Designing an antibody against an RNA-binding S4 domain-containing protein

The target is an RNA-binding S4 domain-containing protein, with this sequence: MPIIEFTLAEGSPFIEVNQLLKATGVCDSGGAGKMLVAEGHVSVGGEIETRKTAKIRPGQIVTCGDVRIVVRAS

The starting antibody Fv, with heavy and light chains each numbered sequentially, is: VH: EVQLVESGGGLMRPGGSLKLSCAASGFTFSEYIMSWVRQTPEKRLEWVAYILVNGKSKYYADTEKGRFTISRDNAKNTLYLQLSSLKIEDTAMYYCVRKDYLQSAWDYWGQGTSVTVSS VL: DIKMTQSPSSMYASLGERVTFTCKASQDIDTWLSWFQQRPGKSPKTLIYRASNLHDGVPSRFSGSGSGQDYSLTISSLEYEDMGVYFCLQNPGNNPTFGGGTKLELK

In silico complex, binder last:
């Protein structure tokens, strides 16, 4: 199971979930990231996330299938 | 039909380098995690590396100690493994394996390419 | 690293018998376990993912079960084509590891 540590860009308080999936390599595009969310494959903090551009902040954990992303502040 | 065809194996001396390739067809290559798994002469299976969908995240077995590089070209439907600083214990059949990360399934294996390292 | 133990290293069975393979993890792997079959002279083939899910095209005589550290693969009625080596794989972290395999020989 891939476990990814993602660090937010300097000065950024969050990243949108679809862009996080793209930035970590889970999908090829922000649009593909939105589809993964819409299809119910993505959870934030253990709860299924349905908002395609939900804001992800430091300390949150995002899962998509067997991929786990830990988000950290810069 | 899902097909994975490995190539680039051969006979090498210790310290040598070799680049393995895996040609994929019959599925949307850019939707899958891809992995290299090797089988030793003793028939043990050892995970080598995997690479996420767009190639940005890569993971390696600790035994490689930075000697191997996994990469992918989604435009060419091809997975690569660059082997460097080869050792006798790297002798194995190297398999290309597709992983469906949504189901956590290592679901298709190629036929393998043989690497032999001997002095 | 999570160590996967498969015992025995080989077993004998007759056609039509029920055969059970076991795989024990050195720690809880929470059903993140796959089973593979390698027939003589062939590459491995996926049988089971997530401990109990049958991969497409795998005969229904195969089934998987288990939780925590203890997992099983069962062939309900052995057929000739089931000869080979059976491997488990754990994947709850970044370092997947295989068991040593169990060879099934026909008697």
């Amino acid at each position: 199971m891939p476990i990814i540590e993602f660090t937010l860009a300097e000065g950024s308080p969050f990243i949108e979930v679809n862009q996080l999936l793209k930035a970590t390599g889970v999908c090829d595009s922000g649009g593909a990231g939105k589809m993964l969310v819409a299809e119910g494959h993505v959870s934030v903090g253990g709860e299924i996330e349905t908002r395609k551009t939900a804001k992800i902040r430091p300390g949150q954990i995002v899962t998509c299938g067997d991929v786990r992303i830990v988000v950290r502040a810069s | 039909e899902v097909q994975l065809v490995e190539s680039g194996g051969g006979l090498m001396r210790p310290g040598g380098s070799l680049k393995l390739s895996c040609a994929a067809s019959g599925f949307t290559f850019s939707e899958y995690i891809m992995s290299w798994v090797r089988q030793t002469p003793e028939k043990r299976l050892e995970w080598v590396a995997y690479i996420l969908v767009n190639g940005k995240s890569k993971y390696y077995a600790d035994t490689e100690k930075g000697r191997f590089t996994i990469s992918r070209d989604n435009a060419k439907n091809t997975l690569y493994l660059q082997l460097s600083s080869l050792k006798i214990e790297d002798t194995a059949m190297y398999y290309c394996v597709r992983k469906d990360y949504l189901q956590s399934a290592w679901d298709y294996w190629g036929q393998g390419t043989s690497v032999t390292v001997s002095s | 690293d999570i160590k996967m133990t498969q015992s025995p290293s080989s077993m004998y069975a007759s056609l039509g018998e029920r055969v059970t393979f076991t795989c024990k993890a050195s720690q809880d792997i929470d059903t993140w376990l796959s089973w593979f079959q390698q027939r003589p002279g062939k590459s491995p083939k996926t049988l089971i993912y997530r401990a109990s899910n049958l991969h497409d095209g795998v005969p229904s005589r195969f089934s998987g079960s288990g939780s925590g550290q203890d997992y099983s693969l069962t062939i309900s009625s052995l057929e000739y084509e089931d000869m080979g080596v059976y491997f488990c794989l754990q994947n709850p972290g970044n370092n997947p590891t295989f068991g040593g395999g169990t060879k099934l020989e026909l008697k």

Every structure and binding outcome here comes from computation, and nothing has been measured.

The first design mutates heavy Leu52 to Phe and heavy Leu102 to Tyr. Its predicted affinity is far lower than that of the starting antibody, our current lead. Leu52 sits against target Pro2, Ile4 and Gly25, and Leu102 against target Leu36 and His41. Aromatic rings may be too bulky for one or both spots, but the variant has no reliable pose to inspect.

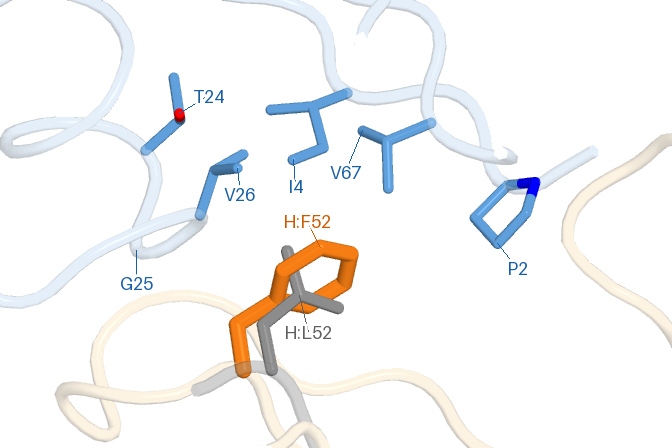
Heavy Leu52 to Phe near target Pro2, Ile4 and Gly25, with the old side chain gray, the new one orange and target residues blue. Here and below, any dashes link polar atoms that lie close in one sampled model; a bond that most other predictions lack is treated as absent in the text.

Next come light Trp32 to Val and light Asn94 to Leu. According to the structural model, they greatly decrease binding. Trp32 lies against target Met1 and Asp66, which the small valine no longer holds. Asn94 hydrogen bonds to the backbone of target Met1 and Ile3, whereas leucine only rests on Pro2. Heavy Leu52 and Tyr59 also lose contacts with this stretch, suggesting that the grip on the target's N-terminus has slipped.

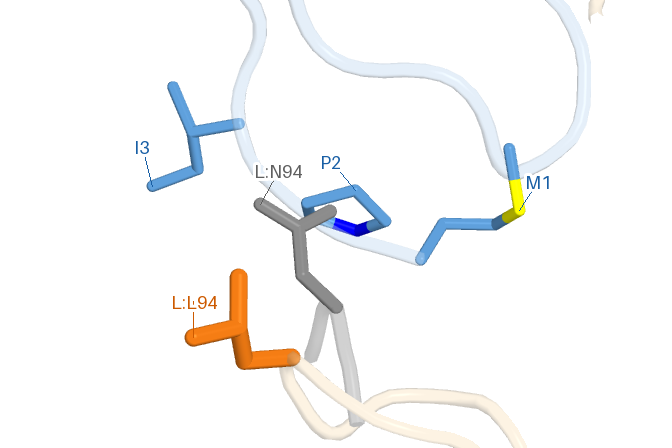
Light Asn94 to Leu beside target Met1, Pro2 and Ile3.

If heavy Tyr50 goes to Arg and heavy Tyr101 to Val, the current lead is expected to remain much the better binder. Tyr50 touches target Pro2, while Tyr101 lies on target Val26 and Val67 and hydrogen bonds to the backbone of Val26 and Asp66. Trading these rings for a charged side chain and a short one plausibly removes useful packing, though the model finds no dependable pose.

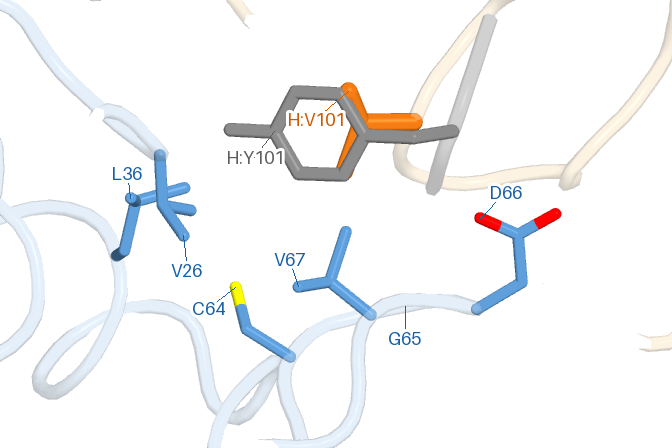
Heavy Tyr101 to Val, overlaid on the earlier design's pose, near target Val26, Asp66 and Val67.

Heavy Ile33 to Tyr with heavy Tyr101 to Phe gives far weaker predicted binding than the current lead. Ile33 only grazes target Pro2 and Val67, and the larger tyrosine presses on Val67. Phe101 keeps the backbone bond to target Asp66 and lies against Val26, Leu36, Cys64 and Gly65, but has no hydroxyl to bond with Val26. Heavy Leu52 and Val53 lose packing too, so the new bulk at 33 may be displacing its neighbors.

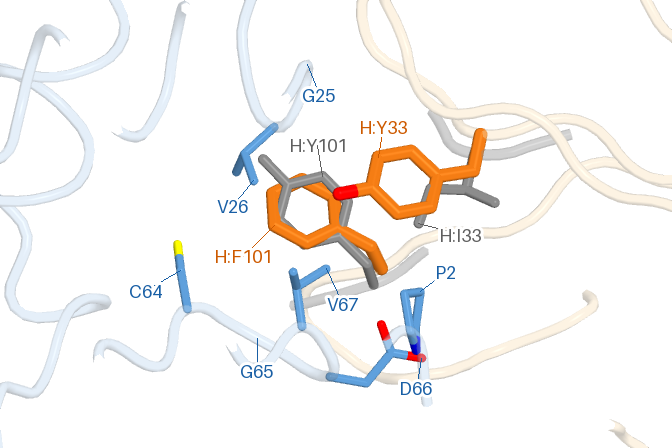
Heavy Ile33 to Tyr and Tyr101 to Phe among target Pro2, Val26, Cys64, Asp66 and Val67.

With heavy Lys56 to Ala and light Pro92 to Tyr, predicted affinity is higher, and this design becomes the current lead. Both positions are peripheral before and after: heavy 56 brushes the target around Ala23 and Gly25, and light 92 brushes target Met1. Removing a positive charge near target Lys22 could help, but the contacts do not explain the gain. Heavy Leu52 even loses target Ile4, and light Asn94 its backbone bond to Met1.

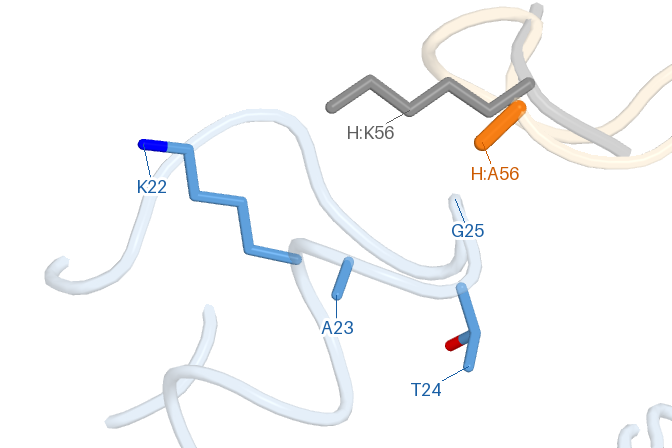
Heavy Lys56 to Ala beside target Lys22, Ala23, Thr24 and Gly25.

Mutating the new heavy Ala56 to Val decreases binding in the model, so alanine stays. Valine makes firmer contact with target Thr24, which alanine only skims. More contact is not automatically helpful, and a branched side chain may fit poorly against this helix end.

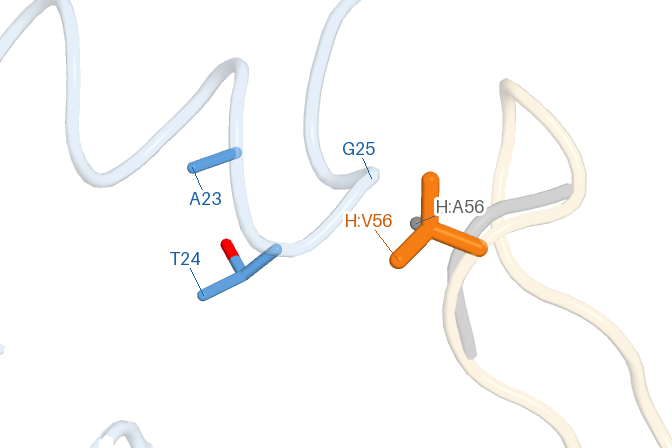
Heavy Ala56 to Val next to target Ala23, Thr24 and Gly25.

Change heavy Val53 to Pro, and the current lead is predicted to be outperformed, so proline is carried forward. Valine touches target Val26 and Cys27 and makes a backbone hydrogen bond with Gly25. Proline, which has no backbone NH, gives up that bond and keeps only Val26, while neighboring heavy Asn54 now packs against Cys27. The ring may hold this CDR-H2 loop in a shape that suits the target, outweighing the lost bond.

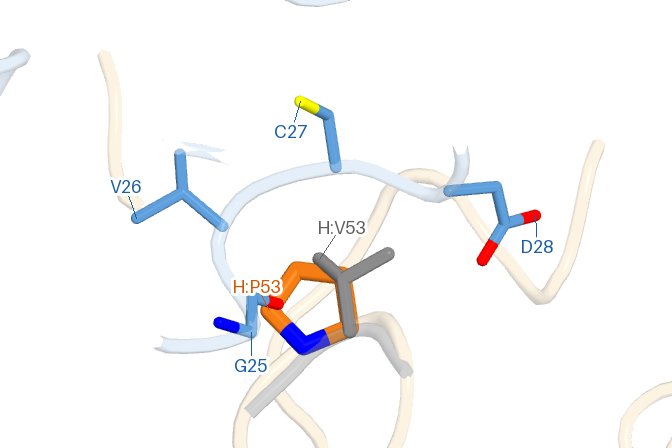
Heavy Val53 to Pro facing target Gly25, Val26, Cys27 and Asp28.

Heavy Asn54 to Asp plus light Gly93 to Tyr is computed to bind far more weakly than the current lead. Asn54 hydrogen bonds to the backbone of target Lys22, Gly25 and Cys27, and Gly93 to that of target Met1. Aspartate cannot donate side-chain hydrogen bonds as asparagine does, and it would put a negative charge beside target Asp28. That is a plausible cause, but no trustworthy pose emerges and the tyrosine may contribute.

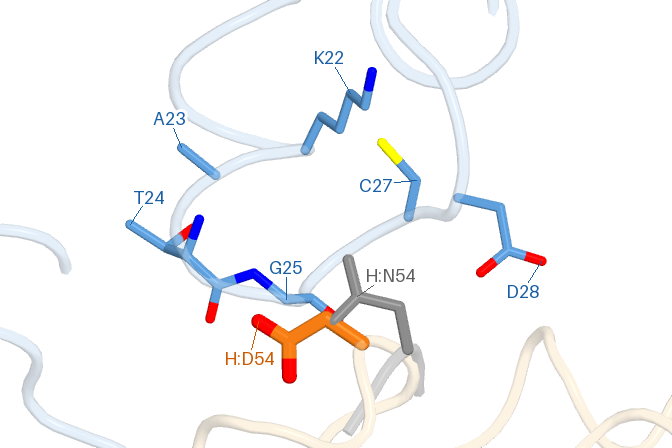
Heavy Asn54 to Asp, overlaid on the earlier design's pose, near target Lys22, Gly25, Cys27 and Asp28.

Light Trp32 to Tyr together with light Asn91 to His has higher predicted affinity, making this the current lead. Tyrosine covers target Met1 and Asp66 as tryptophan does. His91 keeps the backbone bond to Met1 but drops asparagine's side-chain bonds to Met1 and Asp66. Light Tyr92 now settles on target Met1, light Asn94 on Pro2 and heavy Leu52 on Ile4, although heavy Tyr50 and Tyr59 each give up a contact. The pair may seat the N-terminus more snugly, with neither mutation claiming the credit alone.

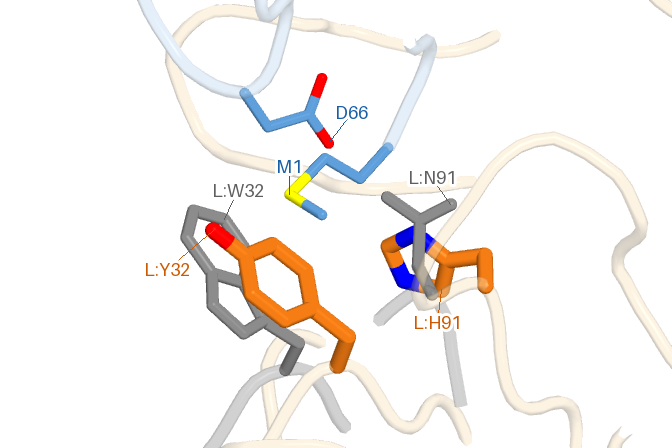
Light Trp32 to Tyr and Asn91 to His around target Met1 and Asp66.

The model says that heavy Ser104 to Lys with light Gly93 to Ile sharply decreases binding. Ser104 hydrogen bonds to target Asp66. Lysine might seem a natural partner for that acid, but it only lies against Gly65 and Asp66 without forming a salt bridge, and heavy Tyr101 loses its bond to target Val26. Ile93 retains the backbone bond to target Met1, so the long lysine is the likelier culprit.

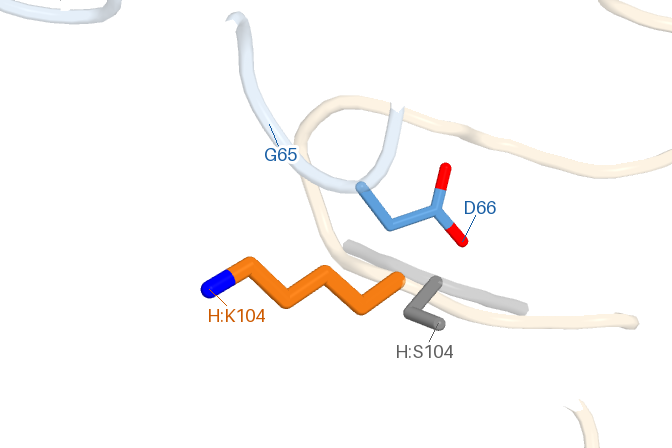
Heavy Ser104 to Lys beside target Gly65 and Asp66.

If light Tyr92 becomes Trp, the current lead is expected to be roughly matched, and tyrosine is kept. Either ring rests on target Met1, so the larger one appears to add nothing useful.

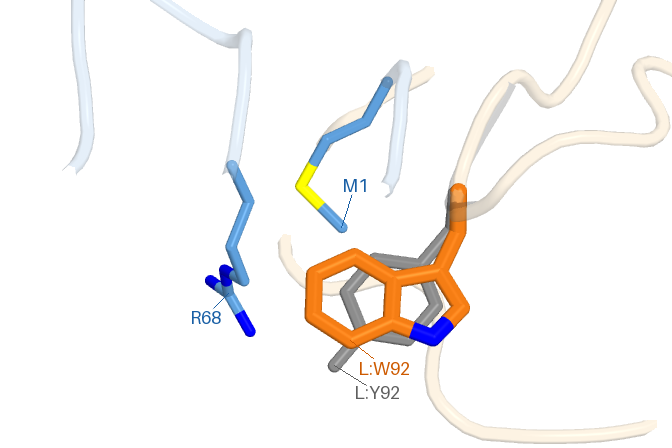
Light Tyr92 to Trp near target Met1 and Arg68.

Heavy Glu31 to Ser with heavy Tyr101 to Phe is about equivalent to the current lead in predicted binding and is not adopted. Neither residue at 31 holds a lasting contact with the target. Phe101 loses the bond to target Val26 but keeps the packing on Val26, Cys64 and Val67 and the backbone bond to Asp66. The hydroxyl looks dispensable, which adds to the suspicion around heavy Ile33 to Tyr earlier.

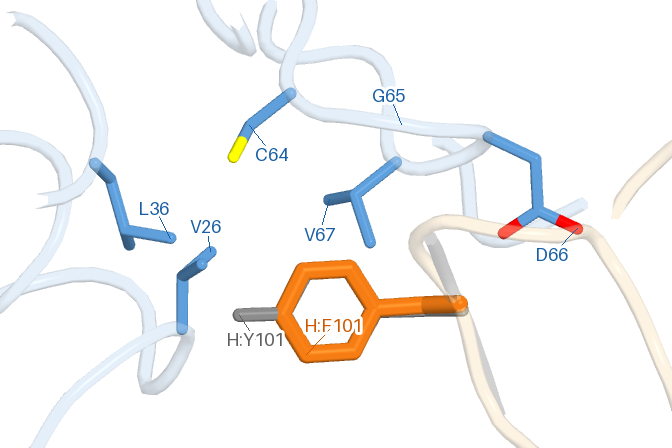
Heavy Tyr101 to Phe among target Val26, Cys64, Asp66 and Val67.

Pairing heavy Tyr101 to Phe with light Asn95 to Glu gives similar predicted affinity, leaving the lead unchanged. Phenylalanine makes the same contacts as before, and light 95 stays clear of the target with either side chain. Packing shifts elsewhere, with heavy Leu102 gaining target Cys64 and heavy Leu52 losing Ile4, to no evident net effect.

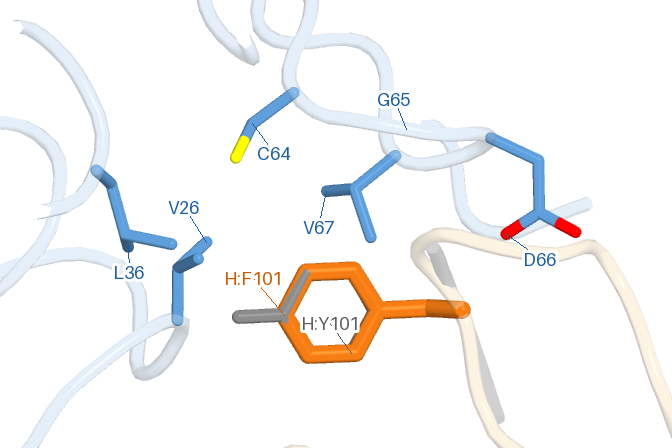
Heavy Tyr101 to Phe with target Val26, Leu36, Cys64 and Val67.

In the structural model, heavy Leu52 to Gln and heavy Ser57 to Asn greatly reduce binding. Asn57 preserves serine's hydrogen bond to the backbone of target Thr24. Gln52, however, keeps only target Gly25 and lets go of Pro2 and Ile4, while heavy Tyr59 loses its bond to Ile3 and heavy Asn54 its packing on Cys27. A polar amide is probably a poor substitute for leucine on this hydrophobic patch.

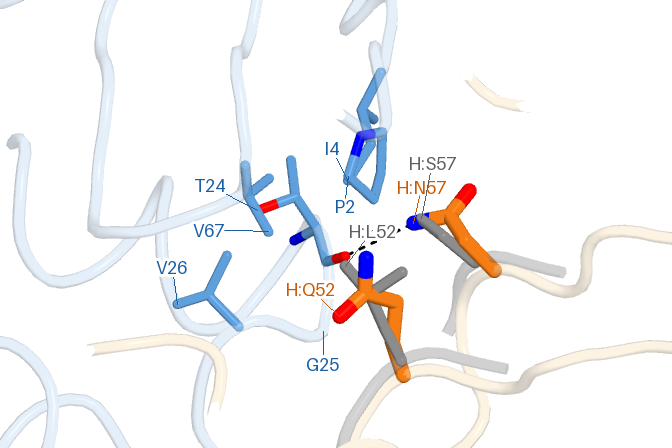
Heavy Leu52 to Gln and Ser57 to Asn near target Pro2, Ile4, Thr24 and Gly25.

If heavy Tyr101 goes to Phe and light Gly93 to Leu, the design should about match the current lead in the model, so the lead stays. Phe101 again keeps its packing, and Leu93 retains glycine's backbone bond to target Met1. Position 93 can evidently accept a side chain, which points toward heavy Asp54 and Lys104 in the earlier pairs without clearing tyrosine or isoleucine here.

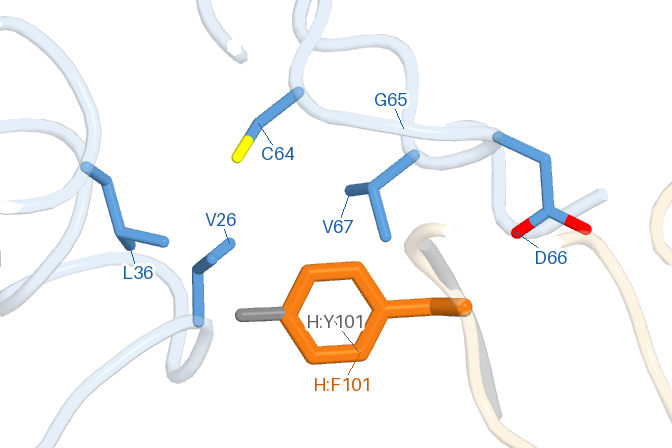
Heavy Tyr101 to Phe beside target Val26, Cys64, Gly65 and Asp66.

Heavy Tyr50 to His, on its own, is predicted to bind far more weakly than the current lead. Histidine still touches target Pro2, but heavy Leu52 loses target Ile4, and the hydrogen bonds from heavy Tyr59 to Ile3 and heavy Ser104 to Asp66 disappear. The larger, less polar tyrosine ring may position the target for these other contacts.

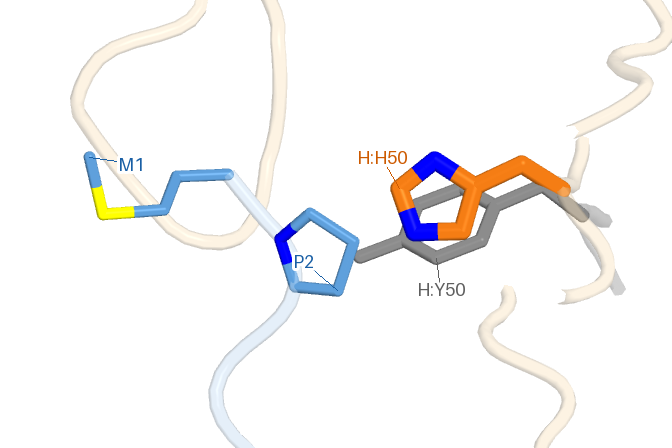
Heavy Tyr50 to His next to target Met1 and Pro2.

The best design overall carries heavy Val53 to Pro and Lys56 to Ala, with light Trp32 to Tyr, Asn91 to His and Pro92 to Tyr. It is predicted to bind far better than the start, with a confidently modelled interface.

Its sequence is: VH: EVQLVESGGGLMRPGGSLKLSCAASGFTFSEYIMSWVRQTPEKRLEWVAYILPNGASKYYADTEKGRFTISRDNAKNTLYLQLSSLKIEDTAMYYCVRKDYLQSAWDYWGQGTSVTVSS VL: DIKMTQSPSSMYASLGERVTFTCKASQDIDTYLSWFQQRPGKSPKTLIYRASNLHDGVPSRFSGSGSGQDYSLTISSLEYEDMGVYFCLQHYGNNPTFGGGTKLELK

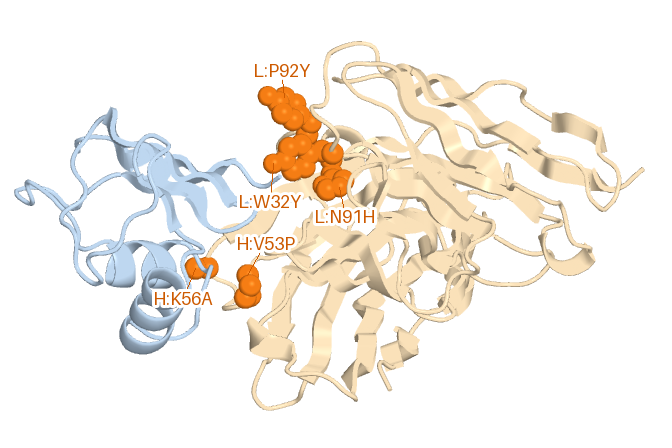
The final complex, with the target pale blue, the antibody pale orange and side chains that differ from the start as orange spheres.

So what does this target want? At its N-terminus, the predictions favor aromatic rings at light 32 and 92 against Met1, and heavy Tyr50 and Leu52 over the hydrophobic surface of Pro2 and Ile4. Hydrogen bonds to the target's backbone accompany that packing, from light His91 and Gly93 to Met1 and from light Asn94 and heavy Tyr59 to Ile3.

Along target Lys22 to Asp28, they favor a rigid proline at heavy 53, a neutral hydrogen bond donor in heavy Asn54 and a small residue at heavy 56. Around target Val26, Cys64 and Val67, either tyrosine or phenylalanine serves at heavy 101, while target Asp66 is held by a salt bridge from heavy Lys99 and a hydrogen bond from the small heavy Ser104.

The clearest mutations to avoid are histidine at heavy 50 and valine at heavy 56, each modelled alone. With less certainty, because they come in pairs, the predictions also disfavor extra bulk at heavy 33, 52, 102 or 104, a polar residue at heavy 52, an acid at heavy 54, leucine at light 94, and losing the ring at heavy 50, heavy 101 or light 32.